User: The target is a DUF2922 domain-containing protein from Bacillales, possibly just one domain of it, and the binder is an antibody Fv.

Target: MNKTLELVFITEEGKNASLTVDNPLEPVDPAAVQAAMQVVIDENLFISPSGALTGIKSARVVSRGVEAVELGV

Starting Fv: VH: QVQLQESGPGLVKPSQTLSLTCSFSGFSKTVSEINSGWIRQPSGKGLEWLAHILGNDKEHYNPSLKSRLTISKDTSKNQVSLKITSVTAADTAVYFCAREPTEDDPEGSWGQGTLVTVSS VL: DIQMTQSTSSLSASVGDRVTITCRASQSIMFLLNWYQQKPGKAVKLLIYWADALQSGVPSRFSGSGSGTDYTLTISSLQQEDFATYFCQQNPSGTRTFGQGTKLEIK

Computed backbone of the complex, before any changes:
């Protein structure tokens, strides 16, 4: 199962900016995610076209499952 | 293409102030738009982070050296500078300036380093 | 205060080998980890930023992985030019901390 962590921030212009992180450690610790997002803001590690990041909006884990269909022919 | 060039005295006497300058050229962004800083490596040792200055002018220092360090930037010259006061032989090292990778500017790069020897 | 540990200080391998170098953080850093390559007499080179993103111009045989506290740098087929010392480095709030380095020696 391939999982990604989608992180959404608010910019100076009030718009969204997002990052994705592949293969997050499970279970995802919400406090660790929030702390990492705050570091991205505080350490100036991502500046969007709509300005610097000013806040955290949301985070989610996106999962993709694949189940093979077994063919009898 | 992108060049970081350290400039320093080569030899400094104990108790003096060591001054280093890093010049940035070939960037699409200036020192006011990037995070940059200084790292040193004593002979045969690992890398020791000294200080960095963010695009928003926030300064961060290695806590064990903080009282002796001052980082600054000069946006008109596109330079970042470091001062280390009261030097001793323990400050002998190769000094590197570096540009930190960010999501919007993923090109991290380091200068080639400049040797500074502290000796009487 | 986050410490970075590279438990292997030196590692020998042959050209063509798959090599893995590990780095452990004393606390979870999620994805805020870089890998650097140092050769004598050369500028230090960024290979991997943010755990798994390849710096422009770095060969695709290099890859990074890991999350939380455990991170790895992998060279899928070692080349002669990969003889170097490799450092991990993390960006916690207000500090930058390097691992002790892993020297890769080619047999």
């Amino acid at each position: 199962m391939n999982k990604t962590l989608e992180l959404v921030f608010i910019t100076e212009e009030g718009k969204n900016a997002s990052l994705t992180v592949d293969n997050p450690l499970e279970p995802v610790d919400p406090a660790a995610v929030q702390a990492a997002m705050q570091v991205v803001i505080d350490e100036n590690l991502f500046i969007s076209p709509s300005g610097a990041l000013t806040g955290i909006k949301s985070a989610r884990v996106v999962s993709r499952g694949v189940e093979a269909v077994e063919l009898g022919v | 293409q992108v060049q970081l060039q350290e400039s320093g005295p080569g030899l400094v006497k104990p108790s003096q102030t060591l001054s280093l300058t890093c010049s940035f050229s070939g960037f699409s962004k200036t020192v006011s738009e990037i995070n940059s800083g200084w790292i040193r490596q004593p002979s045969g040792k690992g890398l020791e982070w000294l200080a960095h200055i963010l695009g928003n002018d926030k300064e961060h220092y290695n806590p064990s050296l903080k009282s002796r360090l001052t980082i600054s930037k000069d946006t008109s010259k596109n330079q970042v500078s470091l001062k280390i006061t009261s030097v001793t032989a323990a400050d002998t090292a190769v000094y590197f300036c570096a540009r930190e990778p960010t999501e919007d500017d993923p090109e991290g790069s380091w200068g080639q380093g400049t040797l500074v020897t502290v000796s009487s | 205060d986050i410490q970075m540990t590279q438990s292997t200080s030196s590692l020998s391998a042959s050209v063509g080998d798959r090599v893995t170098i590990t780095c452990r953080a004393s606390q979870s850093i999620m994805f805020l980890l870089n890998w650097y390559q140092q050769k004598p007499g050369k500028a230090v080179k960024l290979l991997i930023y943010w755990a798994d993103a390849l710096q422009s111009g770095v060969p695709s045989r290099f890859s990074g992985s890991g999350s939380g506290t455990d991170y790895t740098l992998t060279i899928s087929s070692l080349q002669q030019e990969d003889f170097a010392t490799y450092f991990c480095q993390q960006n916690p709030s207000g500090t930058r901390t390097f691992g002790q380095g892993t020297k890769l020696e080619i047999k």

What site does it cover?

Model: It covers a largely hydrophobic surface of helix and strand, plus an adjoining loop. The structures and binding effects here are computed, with no experimental measurement behind them. Binder residues are marked HC or LC for heavy or light chain, numbered sequentially along each chain.

LC M30, F31, L32 and W50 lie against nonpolar target residues such as L19, A36 and V40. HC CDR3 follows target L45 to I47, while HC N35 and LC R96 meet the polar patch at target E43 and N44.

User: What does LC F31E+G94Y do?

Model: By the model, this mutant is less likely to bind than the start. LC F31 rests on target L7, V21 and V40, and the LC G94 backbone hydrogen-bonds to target E43. The mutant cannot be placed reliably. A buried charge or a crowded loop could be responsible.

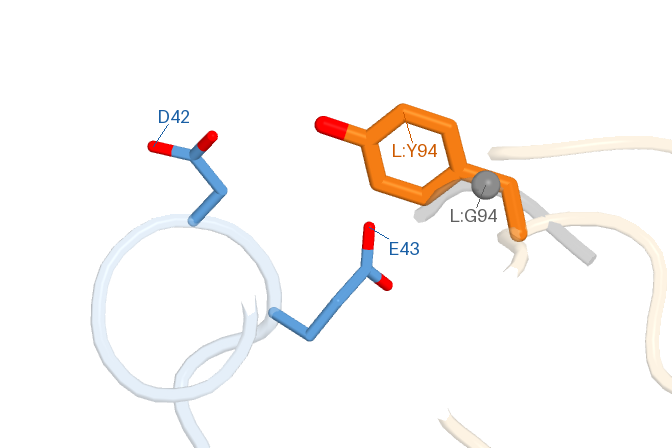
LC G94Y is overlaid on the earlier pose near target D42 and E43, with the old residue gray, the new orange and the target blue. The close-ups each come from a single predicted structure, whose polar contacts are dashed; the description keeps to bonds found in a majority of the models.

User: And LC L32E?

Model: Binding is predicted to be less likely. This CDR1 leucine sits against target A36 and V39, and with glutamate no dependable pose emerges. That nonpolar helix face probably offers a carboxylate nothing to replace the water it sheds.

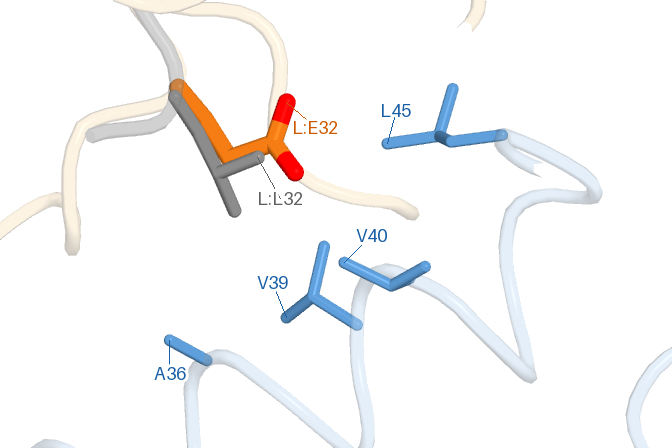
LC L32E is overlaid on the earlier pose beside target A36, V39, V40 and L45.

User: What about HC E103W?

Model: It is far more likely to bind, by the model, and becomes the running best. Tryptophan keeps this CDR3 position's contacts with target L19 and F46 and its backbone hydrogen bond to L45, and also reaches T20. A large aromatic ring plausibly suits that hydrophobic patch better than an acid does.

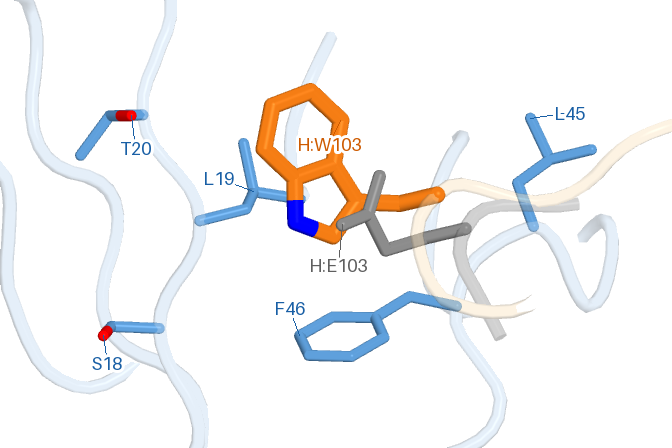
HC E103W is shown with target S18, L19, T20, L45 and F46.

User: How does HC N35G + LC W50V compare?

Model: The model makes it far less likely to bind than the running best. Glycine gives up the HC N35 hydrogen bonds to target E43 and N44. LC W50 spans target L19, V40 and L45, whereas valine only grazes L19. Either loss could matter.

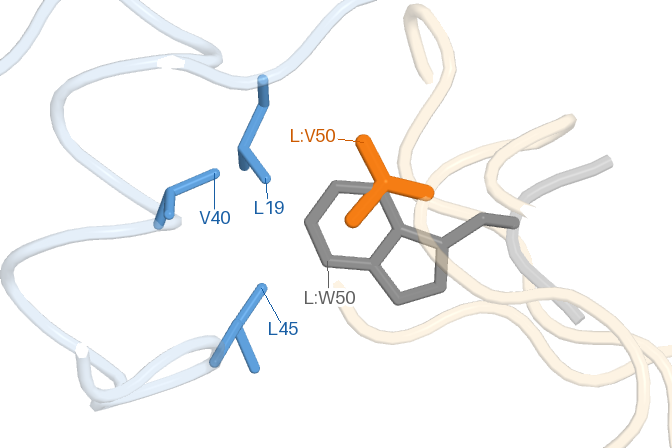
LC W50V is shown with target L19, V40 and L45.

User: What happens with HC N35Y?

Model: Predicted binding becomes far less likely. Asparagine hydrogen-bonds to the backbone of target E43 and N44, but the tyrosine mutant has no trustworthy placement. Its ring may be too large for this close polar fit.

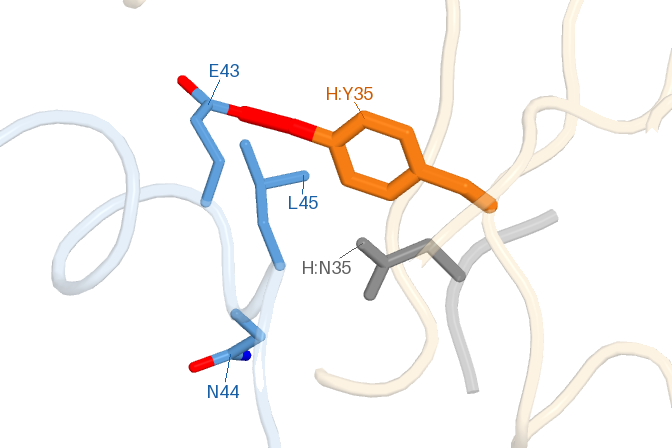
HC N35Y appears beside target E43, N44 and L45.

User: And HC G55Y+D104G + LC R96K?

Model: This mutant is far less likely to bind, by the model. Beforehand, HC G55 skims target N44, HC D104 contacts target F46 and hydrogen-bonds to the I47 backbone, and LC R96 forms a salt bridge with target E43. The new pose is uncertain, and no single substitution can be blamed.

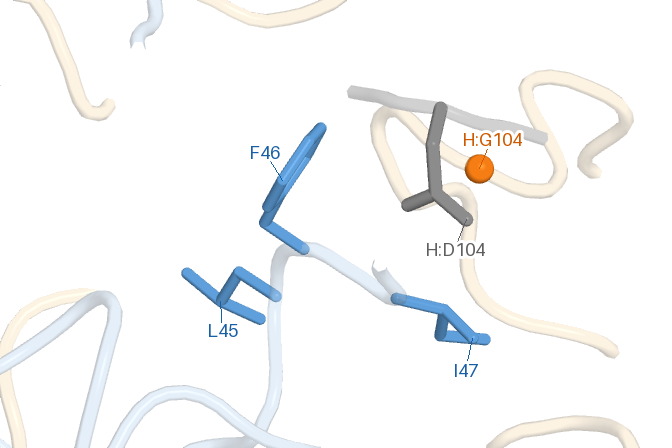
HC D104G appears beside target L45, F46 and I47.

User: What does HC D104K do alone?

Model: It lowers the modelled likelihood of binding. Lysine loses the contacts with target F46 and I47, although LC S93 and G94 gain hydrogen bonds to target E43. Aspartate can accept a hydrogen bond from a backbone amide and lysine's side chain cannot, which may explain the drop.

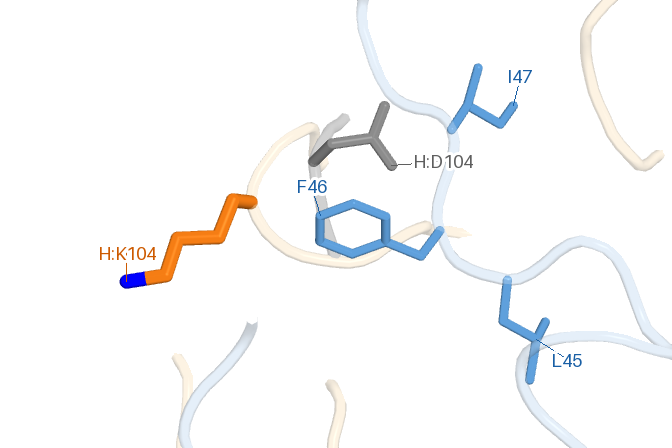
HC D104K is shown with target L45, F46 and I47.

User: How about HC G55R+H60R?

Model: The pair is more likely to bind, by the model, and joins HC E103W in the running best. Where glycine hardly reached the target, HC R55 hydrogen-bonds to the N44 side chain and backbone and lies against I47. HC R60 trades histidine's hydrogen bond to target E43 for a salt bridge and also bonds to the D42 backbone. Long hydrogen-bond donors seem to suit this acidic edge, though their separate contributions are unknown.

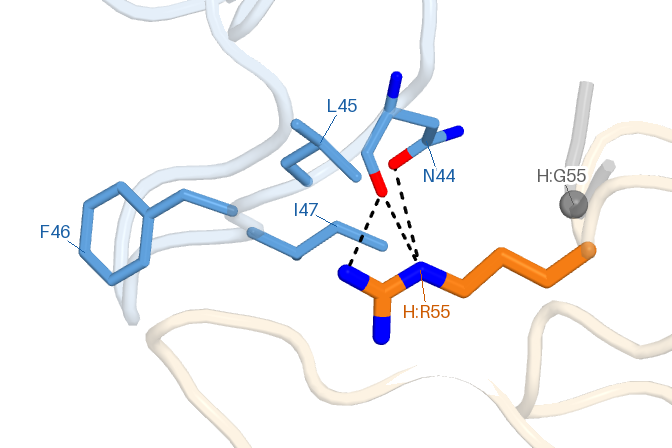
HC G55R is shown with target N44, L45, F46 and I47.

User: What about LC L32R+S93Y?

Model: The model rates it far less likely to bind. Arginine loses leucine's hold on target A36 and V39, while tyrosine reaches A36 from a position that only brushed V39 and E43. Together with LC L32E, this suggests that charge is unwelcome at LC 32, although the tyrosine may contribute.

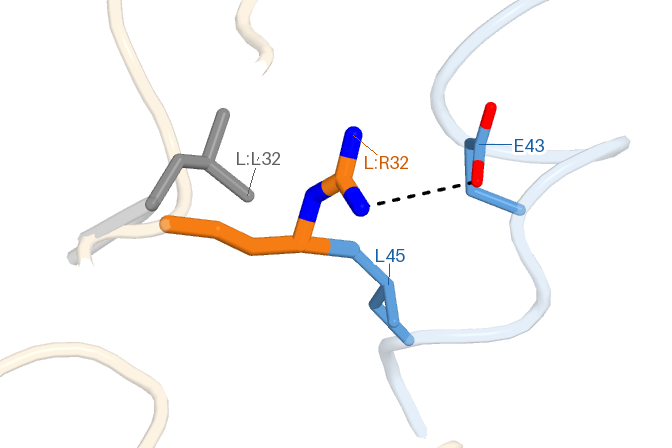
LC L32R appears near target E43 and L45, with the old binder overlaid on the new pose.

User: And HC D57G+W103D + LC M30L?

Model: This combination is predicted to be less likely to bind. HC 57 makes no lasting contact either way. HC D103 still meets target L19 and F46, and LC L30 keeps target V33 and A36 but loses A32. Returning an acid to HC 103 is a plausible cause, but it is not isolated here.

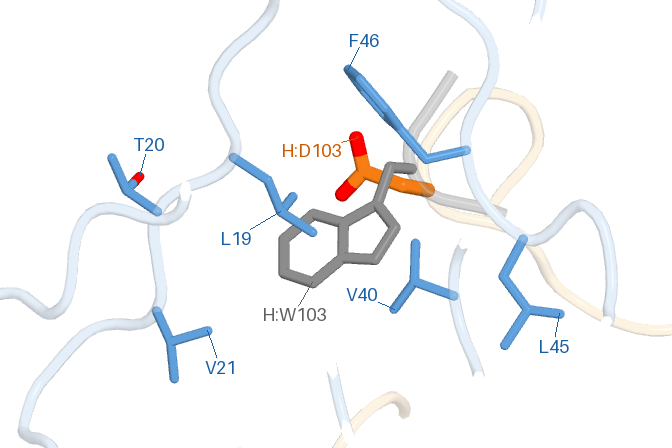
HC W103D is shown among target L19, T20, V21, V40, L45 and F46.

User: What does LC P92S change?

Model: The predicted chance of binding stays about the same, so the running best stands. Proline and serine both only brush target V39, leaving apparently little to gain or lose.

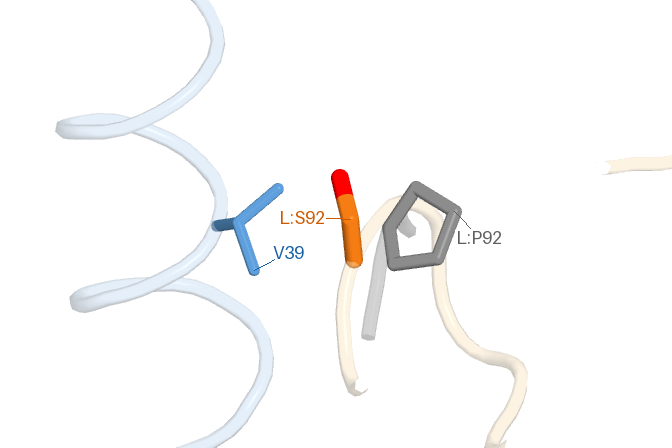
LC P92S appears beside target V39.

User: And LC L32I?

Model: It is about as likely to bind, by the model, and is not carried forward. Isoleucine retains target A36 and V39 and adds L45. A similarly sized hydrophobic residue seems to serve equally well.

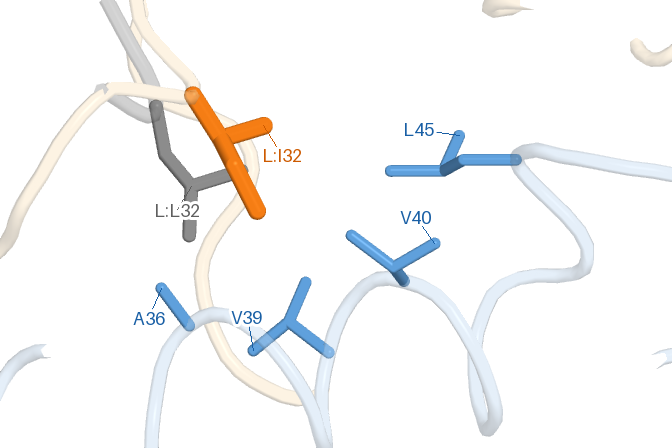
LC L32I is shown with target A36, V39, V40 and L45.

User: How does HC R55F+R60K fare?

Model: By the model, binding is far less likely. Phenylalanine lies against target N44, I47 and A52 but cannot make arginine's hydrogen bonds. Lysine keeps the salt bridge to target E43 but loses the D42 backbone bond. Those hydrogen bonds may supply something that packing and charge alone do not.

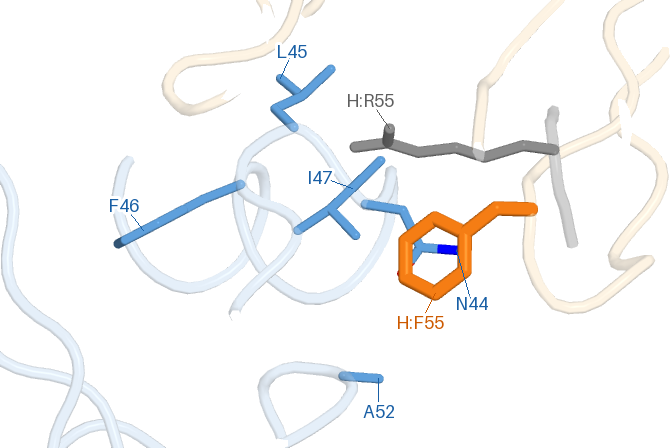
HC R55F is shown among target N44, L45, F46, I47 and A52.

User: What about HC T102Y?

Model: The mutant comes out far less likely to bind in the model. Both residues contact target L45, so that contact does not explain it. Nearby, however, HC D104 loses its packing and hydrogen bond with target I47, suggesting that the bulky ring disturbs the loop.

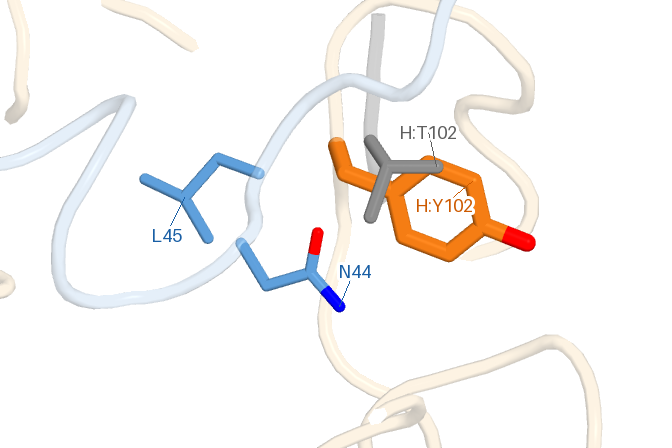
HC T102Y appears beside target N44 and L45.

User: And LC A53R+N91I+P92S?

Model: The model finds it more likely to bind, and all three substitutions enter the running best. LC R53 hydrogen-bonds to the target T20 backbone, where alanine had no stable contact. LC 91 and 92 remain at the fringe near target V39, while LC W50 regains packing on target L19, V40 and L45. Since LC P92S alone was neutral, the other substitutions are likelier contributors.

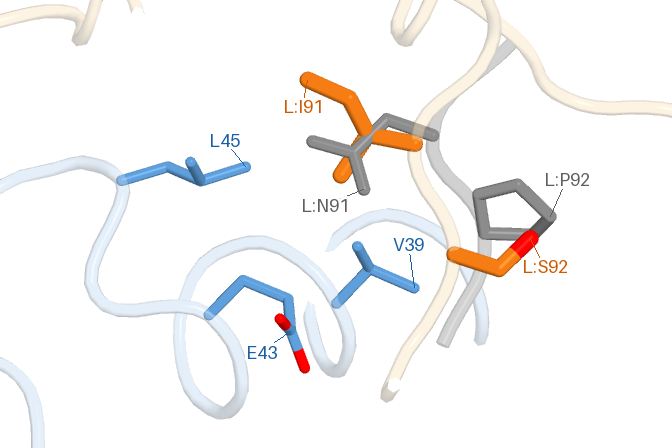
LC N91I+P92S is shown with target V39, E43 and L45.

User: What does HC R60G+W103L + LC R53F do?

Model: It makes binding far less likely, by the model. HC G60 loses the bonds to target D42 and E43, and LC F53 loses the one to target T20. HC L103 keeps tryptophan's contacts with target L19, L45 and F46, using a smaller side chain. Any of these changes could contribute.

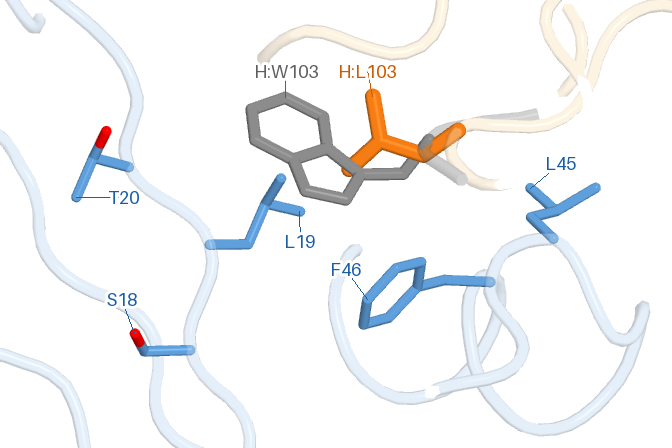
HC W103L is shown with target S18, L19, T20, L45 and F46.

User: Which design is best overall?

Model: The one carrying HC G55R+H60R+E103W + LC A53R+N91I+P92S. By the model, it is far more likely to bind than the start, and its interface is confidently predicted.

Its sequence: VH: QVQLQESGPGLVKPSQTLSLTCSFSGFSKTVSEINSGWIRQPSGKGLEWLAHILRNDKERYNPSLKSRLTISKDTSKNQVSLKITSVTAADTAVYFCAREPTWDDPEGSWGQGTLVTVSS VL: DIQMTQSTSSLSASVGDRVTITCRASQSIMFLLNWYQQKPGKAVKLLIYWADRLQSGVPSRFSGSGSGTDYTLTISSLQQEDFATYFCQQISSGTRTFGQGTKLEIK

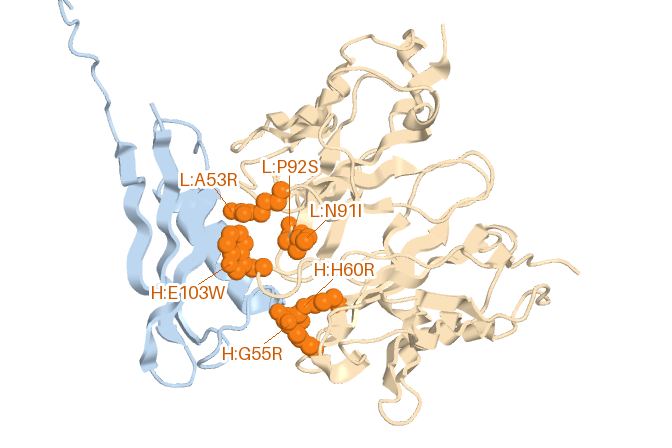
The whole final complex shows the target in pale blue, the binder in pale orange and the side chains that differ from the start as orange spheres.

User: So what does this target want from a binder?

Model: The predictions favor hydrophobic cover for its nonpolar surface: tryptophan at HC 103 over target L19 and F46, leucine or isoleucine at LC 32 against target A36 and V39, and probably the aromatics LC F31 and W50.

Around target D42 to N44, they favor hydrogen-bond donors and positive charge: a compact asparagine at HC 35 and arginines at HC 55, HC 60 and LC 96. The target backbone offers further partners, at I47 for HC D104 and at T20 for LC R53. Support for the arginines and the LC aromatics comes only from combined substitutions.

They disfavor charge at LC 32, acids at HC 103, lysine at HC 104, and bulky rings such as tyrosine at HC 35 or HC 102.